# Reading a nanobody interface, one mutant at a time

The target was a bacterial DUF5615 domain-containing protein.

Target sequence: MKPRFLLDENVSLNVQTQLKRLGNEIVVLAVGDPDAPSKGTQDPEILLWLEANDFILVTENRRTMPDHLTRHYEEGHFVPGILWIRPRTSLGRIVETLFQLWLSSEHEQFLHRNEFIP

Starting nanobody, numbered sequentially along the chain: QVQLQESGGGLVQAGGSLRLSCTTSGRTSSILRMSWFRQAPGEEREFVGAIVVPNDRTYYADSVKGRFTISRDNAKNTFYLQMNSLKTEDTAVYYCAALAAVTIGGEKLIINYWGQGTQVTVSS

Predicted structure:
Amino acid sequence: MKPRFLLDENVSLNVQTQLKRLGNEIVVLAVGDPDAPSKGTQDPEILLWLEANDFILVTENRRTMPDHLTRHYEEGHFVPGILWIRPRTSLGRIVETLFQLWLSSEHEQFLHRNEFIP
Amino acid sequence: QVQLQESGGGLVQAGGSLRLSCTTSGRTSSILRMSWFRQAPGEEREFVGAIVVPNDRTYYADSVKGRFTISRDNAKNTFYLQMNSLKTEDTAVYYCAALAAVTIGGEKLIINYWGQGTQVTVSS
């Protein structure tokens, strides 16, 4: 089984579009999609959603998410994985990196990963 | 901030057992999750299992479920990976990785700290 991605609210929707063009079977949702958390959903609720649905978060949120993630774990929860977009990473670089990770990885290899991308 | 050292690797026959240790030092109270990964030559690093520190909830890759067990000894600042019923495909360098909440230069970060790795070789 391949990894499933949730794009955080501030990640460009063009990332979603370009990934789907590279592989139409790629499961990539964005915050605000019908089957994803609504726009404005707070970080703690996003983390619970990731856990319940087995999605890996792709995010630029380095300001507040670390505190929320700490509390999430302190409450005995976990997340399937988080990919942190490095500052000033181009859209094309983000898409290429996610696609290569999807191509080269299976579900078990992606579980519990916490990494900066590219 | 957090230092990790694996030990206990070695050569073992298929069907055998081995226990790996991951000794932690430094700001060990910041650790949220301890994970084990493995990497065979020419392959990408693979998740093996993890323990969530506050409640000791454990998770395992399907390939090792029922054979491997993660535990810890807080008095010794050590995490263990007990590997039973070993197979030749379990041959790899095994790494422990601590997910920790740290503050660097006033900025809060979630960082993985990695050990150096310990070789496990399972012979037929």

All structures and outcomes described here were predicted by computer, and none was measured in an experiment.

## 1. Leu99→Ala/Asn112→Phe

The first mutant shortened Leu99 and made Asn112 aromatic, both in the binder's CDR3 loop. The starting design, its parent, had no reliable placement on the target, so the old contacts were unknown. The mutant ranked lower and was dropped. It also lacked a trustworthy pose, leaving no structural explanation.

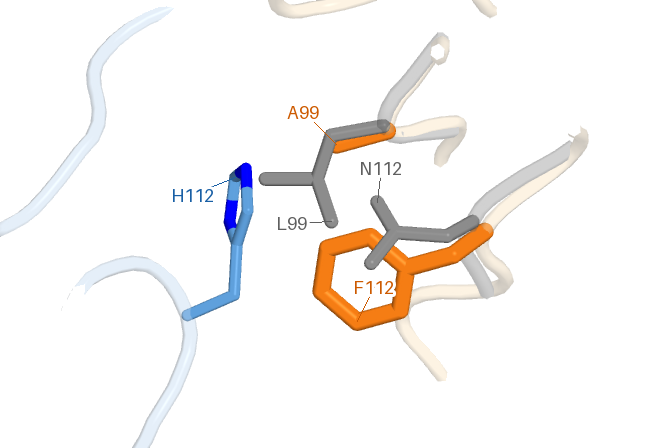
Leu99→Ala/Asn112→Phe near target His112, with the old binder laid onto the new pose, old side chains in gray, new ones in orange and target residues in blue. Throughout, dashed lines are the polar contacts of just the one model drawn; only those that persist from model to model count as bonds in the text.

## 2. Ile110→Tyr

This edit put a large aromatic ring in place of CDR3's Ile110, whose partners could not be assigned. It was expected to reduce affinity, and the parent stayed. With the binding geometry still uncertain, no particular contact could be blamed.

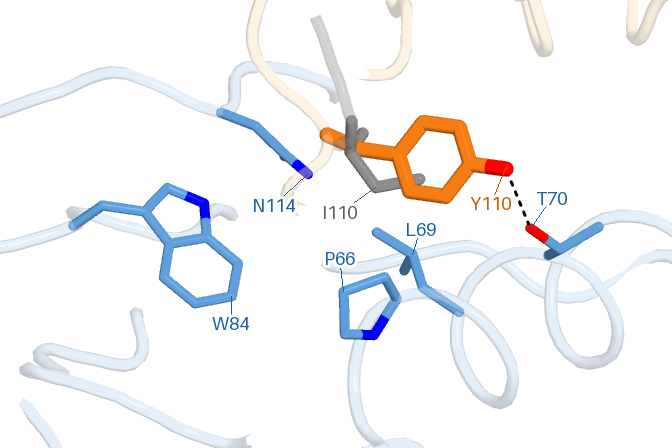
Ile110→Tyr beside target Pro66, Leu69, Thr70, Trp84 and Asn114.

## 3. Arg33→Tyr/Ile110→Phe

Aromatic rings replaced Arg33 in CDR1 and Ile110 in CDR3, neither of which had dependable contacts. The pair ranked lower and was discarded. Again the nanobody found no convincing position, and the effects of the edits could not be separated.

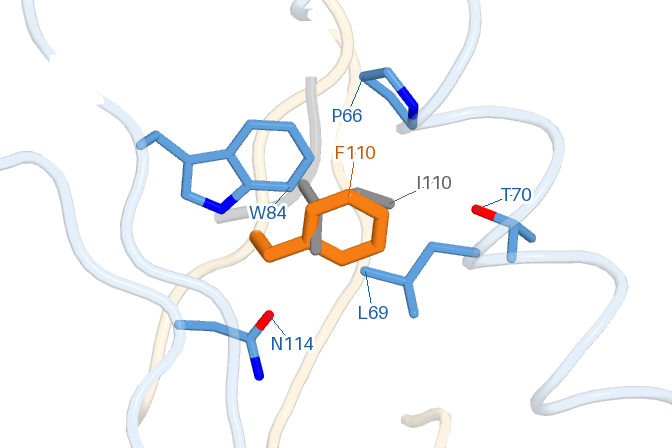
Ile110→Phe among target Pro66, Leu69, Thr70, Trp84 and Asn114.

## 4. Tyr59→Ile

In CDR2, Tyr59, also without assignable partners, became a smaller, branched isoleucine. The mutant ranked far higher and became the parent.

The nanobody now had a well-defined pose, with Ile59 resting against target Phe78 and His112. A compact hydrophobic side chain probably fitted against these rings more easily than a bulky tyrosine could.

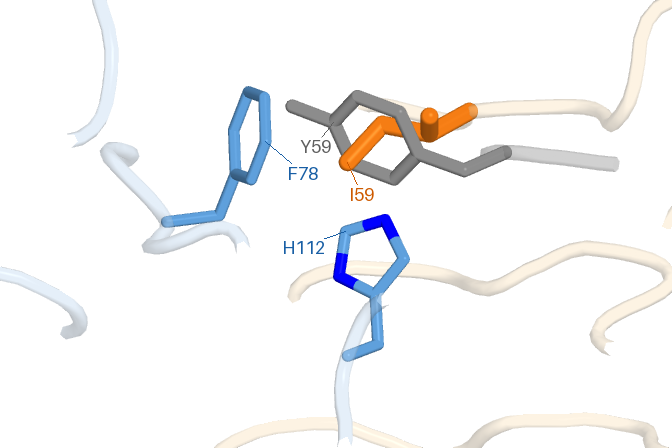
Tyr59→Ile with target Phe78 and His112.

## 5. Asn55→Asp/Ile110→Val

Asn55 in CDR2 lay against target Gly76. Binder Ile110 nestled among target Pro66, Leu69 and Trp84, with its backbone hydrogen-bonded to Asn114. Changing them to aspartate and valine was predicted to destabilize the complex severely, so neither edit was kept.

Asp55 only grazed Gly76. Val110 retained Pro66 and Leu69 but lost the packing against Trp84, and its backbone bond moved from Asn114 to Trp84. Framework contacts shifted too. A new charge beside the target backbone, a less well filled hydrophobic patch, or both may have been responsible.

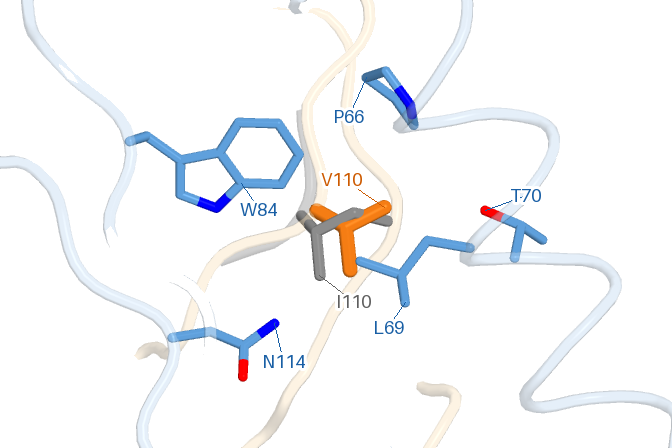
Ile110→Val beside target Pro66, Leu69, Trp84 and Asn114.

## 6. Val52→Ile/Thr103→Arg

CDR2's Val52, which touched target Gly76, grew to isoleucine, while CDR3's Thr103, with no lasting target contact, became arginine. Together they were expected to enhance affinity, and both were carried forward.

Ile52 reached target Tyr73 and Phe78 as well as Gly76, although binder Arg33 lost a hydrogen bond to target His112. Arg103 found no consistent partner. Broader hydrophobic packing was a plausible explanation, but neither edit was tested alone.

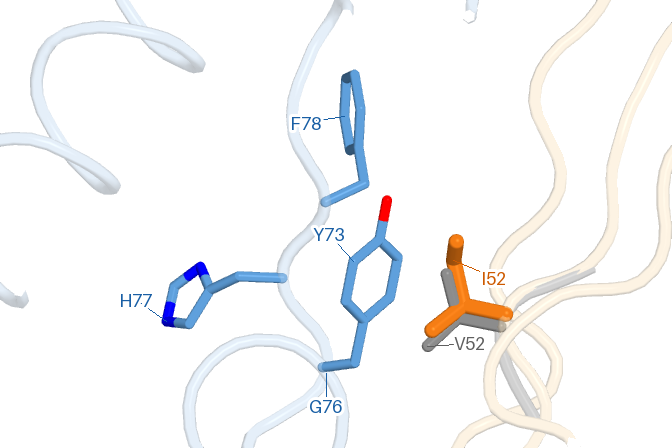
Val52→Ile near target Tyr73, Gly76, His77 and Phe78.

## 7. Pro54→Ala

Pro54 in CDR2 leaned on target Glu74. Replacing it with alanine was predicted to stabilize the complex, and this mutant took over as parent.

Ala54 kept the same partner, while binder Asn112 lost a hydrogen bond to the backbone of target Asn114. The contacts therefore did not explain the gain. Removing proline's constraint on the backbone may have let the loop settle more comfortably.

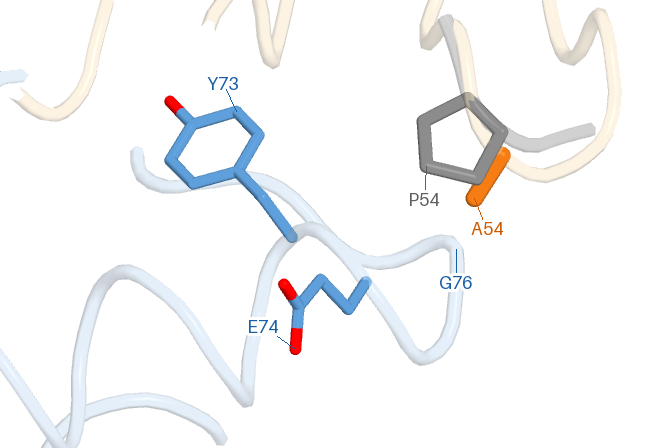
Pro54→Ala alongside target Tyr73, Glu74 and Gly76.

## 8. Arg33→Met

Binder Arg33 lay against target Tyr73 and hydrogen-bonded to both that residue and the backbone of target His112. With methionine there, the mutant ranked about level with the parent, which was retained.

Met33 touched Tyr73 and His112 without the hydrogen bonds, and binder Ile52 traded target Tyr73 for Phe78. Packing by a long, flexible side chain apparently made up for the missing polar interactions.

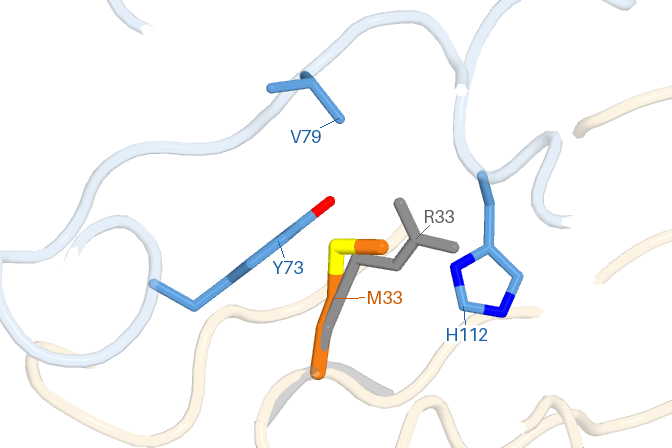
Arg33→Met with target Tyr73, Val79 and His112.

## 9. Arg33→Pro

The same arginine, spanning target Tyr73 and His112, next became proline. This edit was expected to reduce affinity and was left behind.

Pro33 reached only Tyr73. Binder Ala50 and Ile52 gained contacts, but Asn55 let go of target Gly76, and Glu107 lost its salt bridge to target Arg62. Unlike methionine, proline was probably too short to cover the site, and it may also have distorted CDR1.

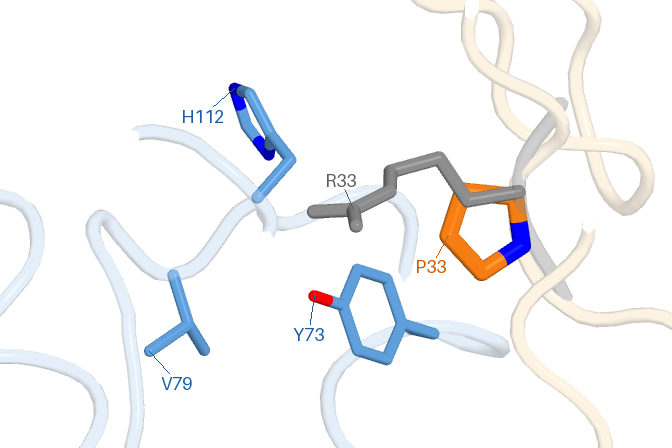
Arg33→Pro near target Tyr73, Val79 and His112.

## 10. Ala101→Pro/Ile110→Leu

In CDR3, proline replaced Ala101, which just brushed target Thr70, and leucine replaced Ile110 on the target's Pro66, Leu69 and Trp84 patch. The result ranked lower, leaving the parent in place.

Pro101 made no persistent contact. Leu110 exchanged Trp84 for Thr70 and lost the backbone bond to target Asn114. Leucine matches isoleucine in size but branches farther from the backbone, so shape may have mattered, though the proline could also have strained the loop.

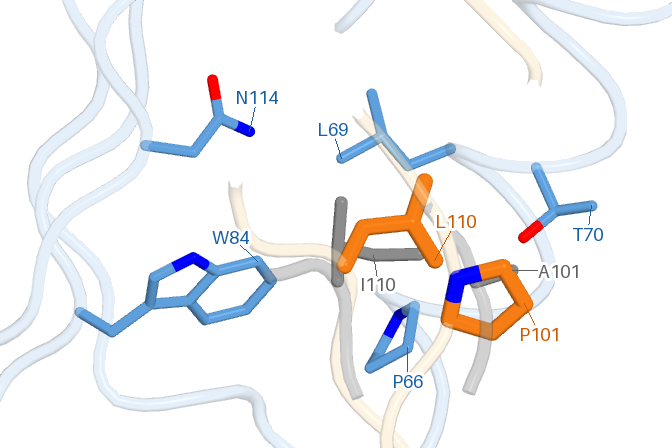
Ala101→Pro/Ile110→Leu with target Pro66, Leu69, Thr70, Trp84 and Asn114.

## 11. Lys108→Ser/Ile110→Tyr

CDR3's Lys108 touched target Pro66 and formed a salt bridge with Asp67, beside the patch that binder Ile110 covered. Substituting serine and tyrosine was predicted to destabilize the complex greatly, and the pair was rejected.

Ser108 kept Pro66 and hydrogen-bonded to Asp67. Tyr110 made hydrogen bonds to target Pro66 and Thr70 but gave up Trp84 and Asn114. Binder Glu107 also lost its salt bridge. The new polar bonds probably could not offset an oversized ring, the lost charge pairing, or the two combined.

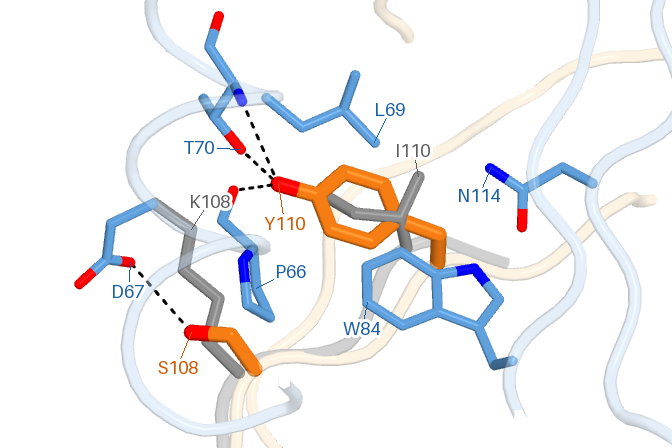
Lys108→Ser/Ile110→Tyr among target Pro66, Asp67, Thr70, Trp84 and Asn114.

## 12. Arg33→Ile/Ile111→Leu

Isoleucine replaced binder Arg33, the partner of target Tyr73 and His112, and leucine replaced CDR3's Ile111, which skimmed target Asn114. The mutant ranked lower and went no further.

Ile33 held only Tyr73, Leu111 met target Phe116, and binder Ile110 slipped off target Trp84. As with proline, insufficient reach at position 33 was a reasonable suspect, although the second edit could have contributed.

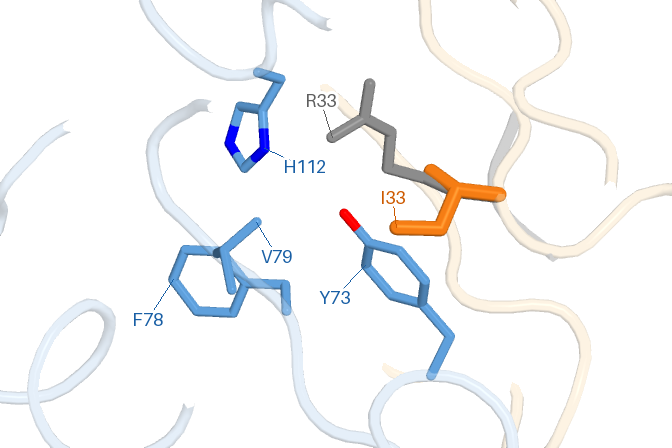
Arg33→Ile beside target Tyr73, Phe78, Val79 and His112.

## 13. Ala54→Gly/Lys108→Ile

Binder Ala54 rested on target Glu74, while Lys108 engaged target Pro66 and Asp67. Turning them into glycine and isoleucine was expected to reduce affinity, so the parent stood.

Gly54 made only glancing contact with target Tyr73 and Glu74. Ile108 touched Pro66 and Asp67 but could not form a salt bridge, and binder Glu107 lost its own. A looser CDR2 or a nonpolar group beside an acid might have accounted for the decline.

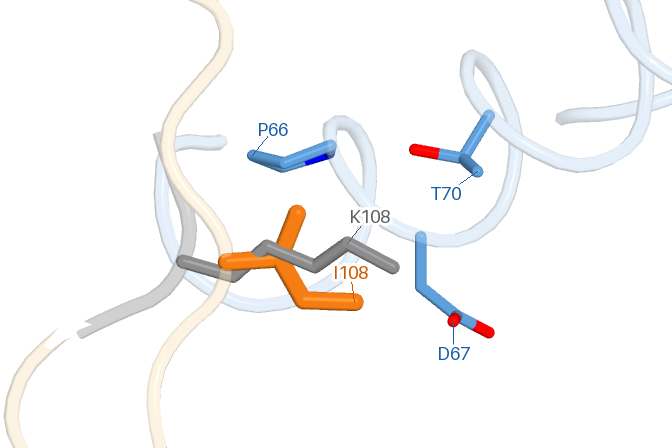
Lys108→Ile near target Pro66, Asp67 and Thr70.

## 14. Leu109→His/Ile111→Tyr

Both CDR3 residues sat at the interface's fringe, Leu109 grazing target Arg62 and Phe116, and Ile111 grazing Asn114. Histidine and tyrosine left predicted affinity essentially unchanged and were not adopted.

His109 and Tyr111 only brushed target Pro66 and Asn114, respectively, which probably explained the tolerance. Binder Glu107 lost target Arg62 and binder Ile110 lost target Trp84, suggesting that neither loss alone had to be costly in earlier mutants.

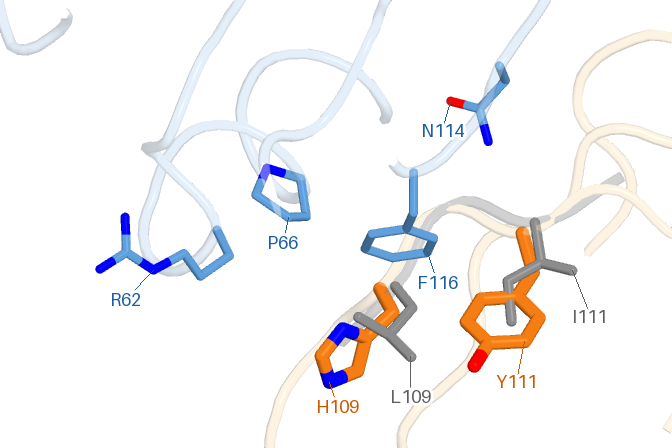
Leu109→His/Ile111→Tyr with target Arg62, Pro66, Asn114 and Phe116.

## 15. Lys108→His

Histidine replaced binder Lys108, which touched target Pro66 and paired with Asp67. The ranking hardly moved, and lysine stayed.

His108 contacted both residues and hydrogen-bonded to Asp67. A sizeable polar side chain apparently served about as well as the salt bridge.

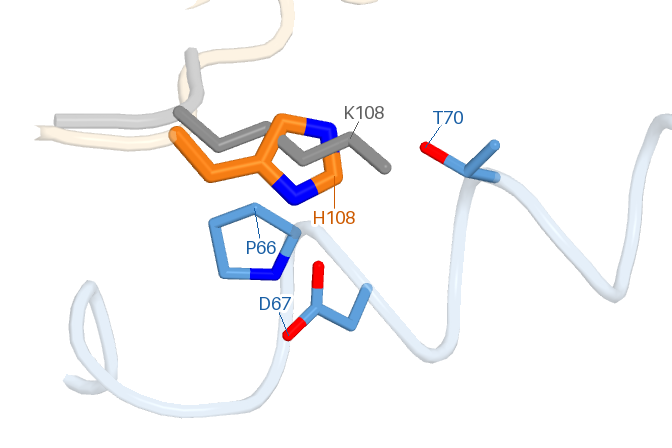
Lys108→His beside target Pro66, Asp67 and Thr70.

## What this target wants from a binder

The best design was mutant 7, carrying Val52→Ile/Pro54→Ala/Tyr59→Ile/Thr103→Arg. It ranked far higher than the start and had a confidently predicted interface.

Final sequence: QVQLQESGGGLVQAGGSLRLSCTTSGRTSSILRMSWFRQAPGEEREFVGAIIVANDRTIYADSVKGRFTISRDNAKNTFYLQMNSLKTEDTAVYYCAALAAVRIGGEKLIINYWGQGTQVTVSS

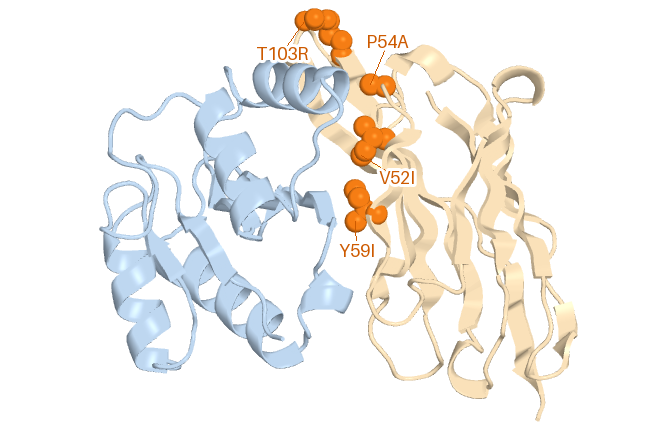
The whole final complex, with the target pale blue, the binder pale orange and side chains that differ from the start as orange spheres.

The predictions favored compact hydrophobic residues in CDR2. The clearest case was Ile59 against target Phe78 and His112. Ile52, adopted in a paired edit, covered target Tyr73 and Gly76, and alanine outranked proline beside target Glu74. Binder Asn55 and Arg57 hydrogen-bonded to the Gly76 backbone, while framework Phe37 and Phe47, never varied, also met His112.

Elsewhere, the models favored a long, flexible arginine or methionine at binder position 33, and lysine or histidine at 108, facing target Asp67. They also supported keeping Ile110 on target Pro66, Leu69 and Trp84, with its backbone bonded to Asn114. Every mutant that altered it ranked lower, though only tyrosine was tried alone. Binder positions 109 and 111 appeared more forgiving.

The predictions argued against tyrosine at binder positions 59 and 110 and proline at 33 and 54. Less certainly, because the edits were paired, they disfavored aspartate at 55, glycine at 54, isoleucine or tyrosine at 33, and serine or isoleucine at 108.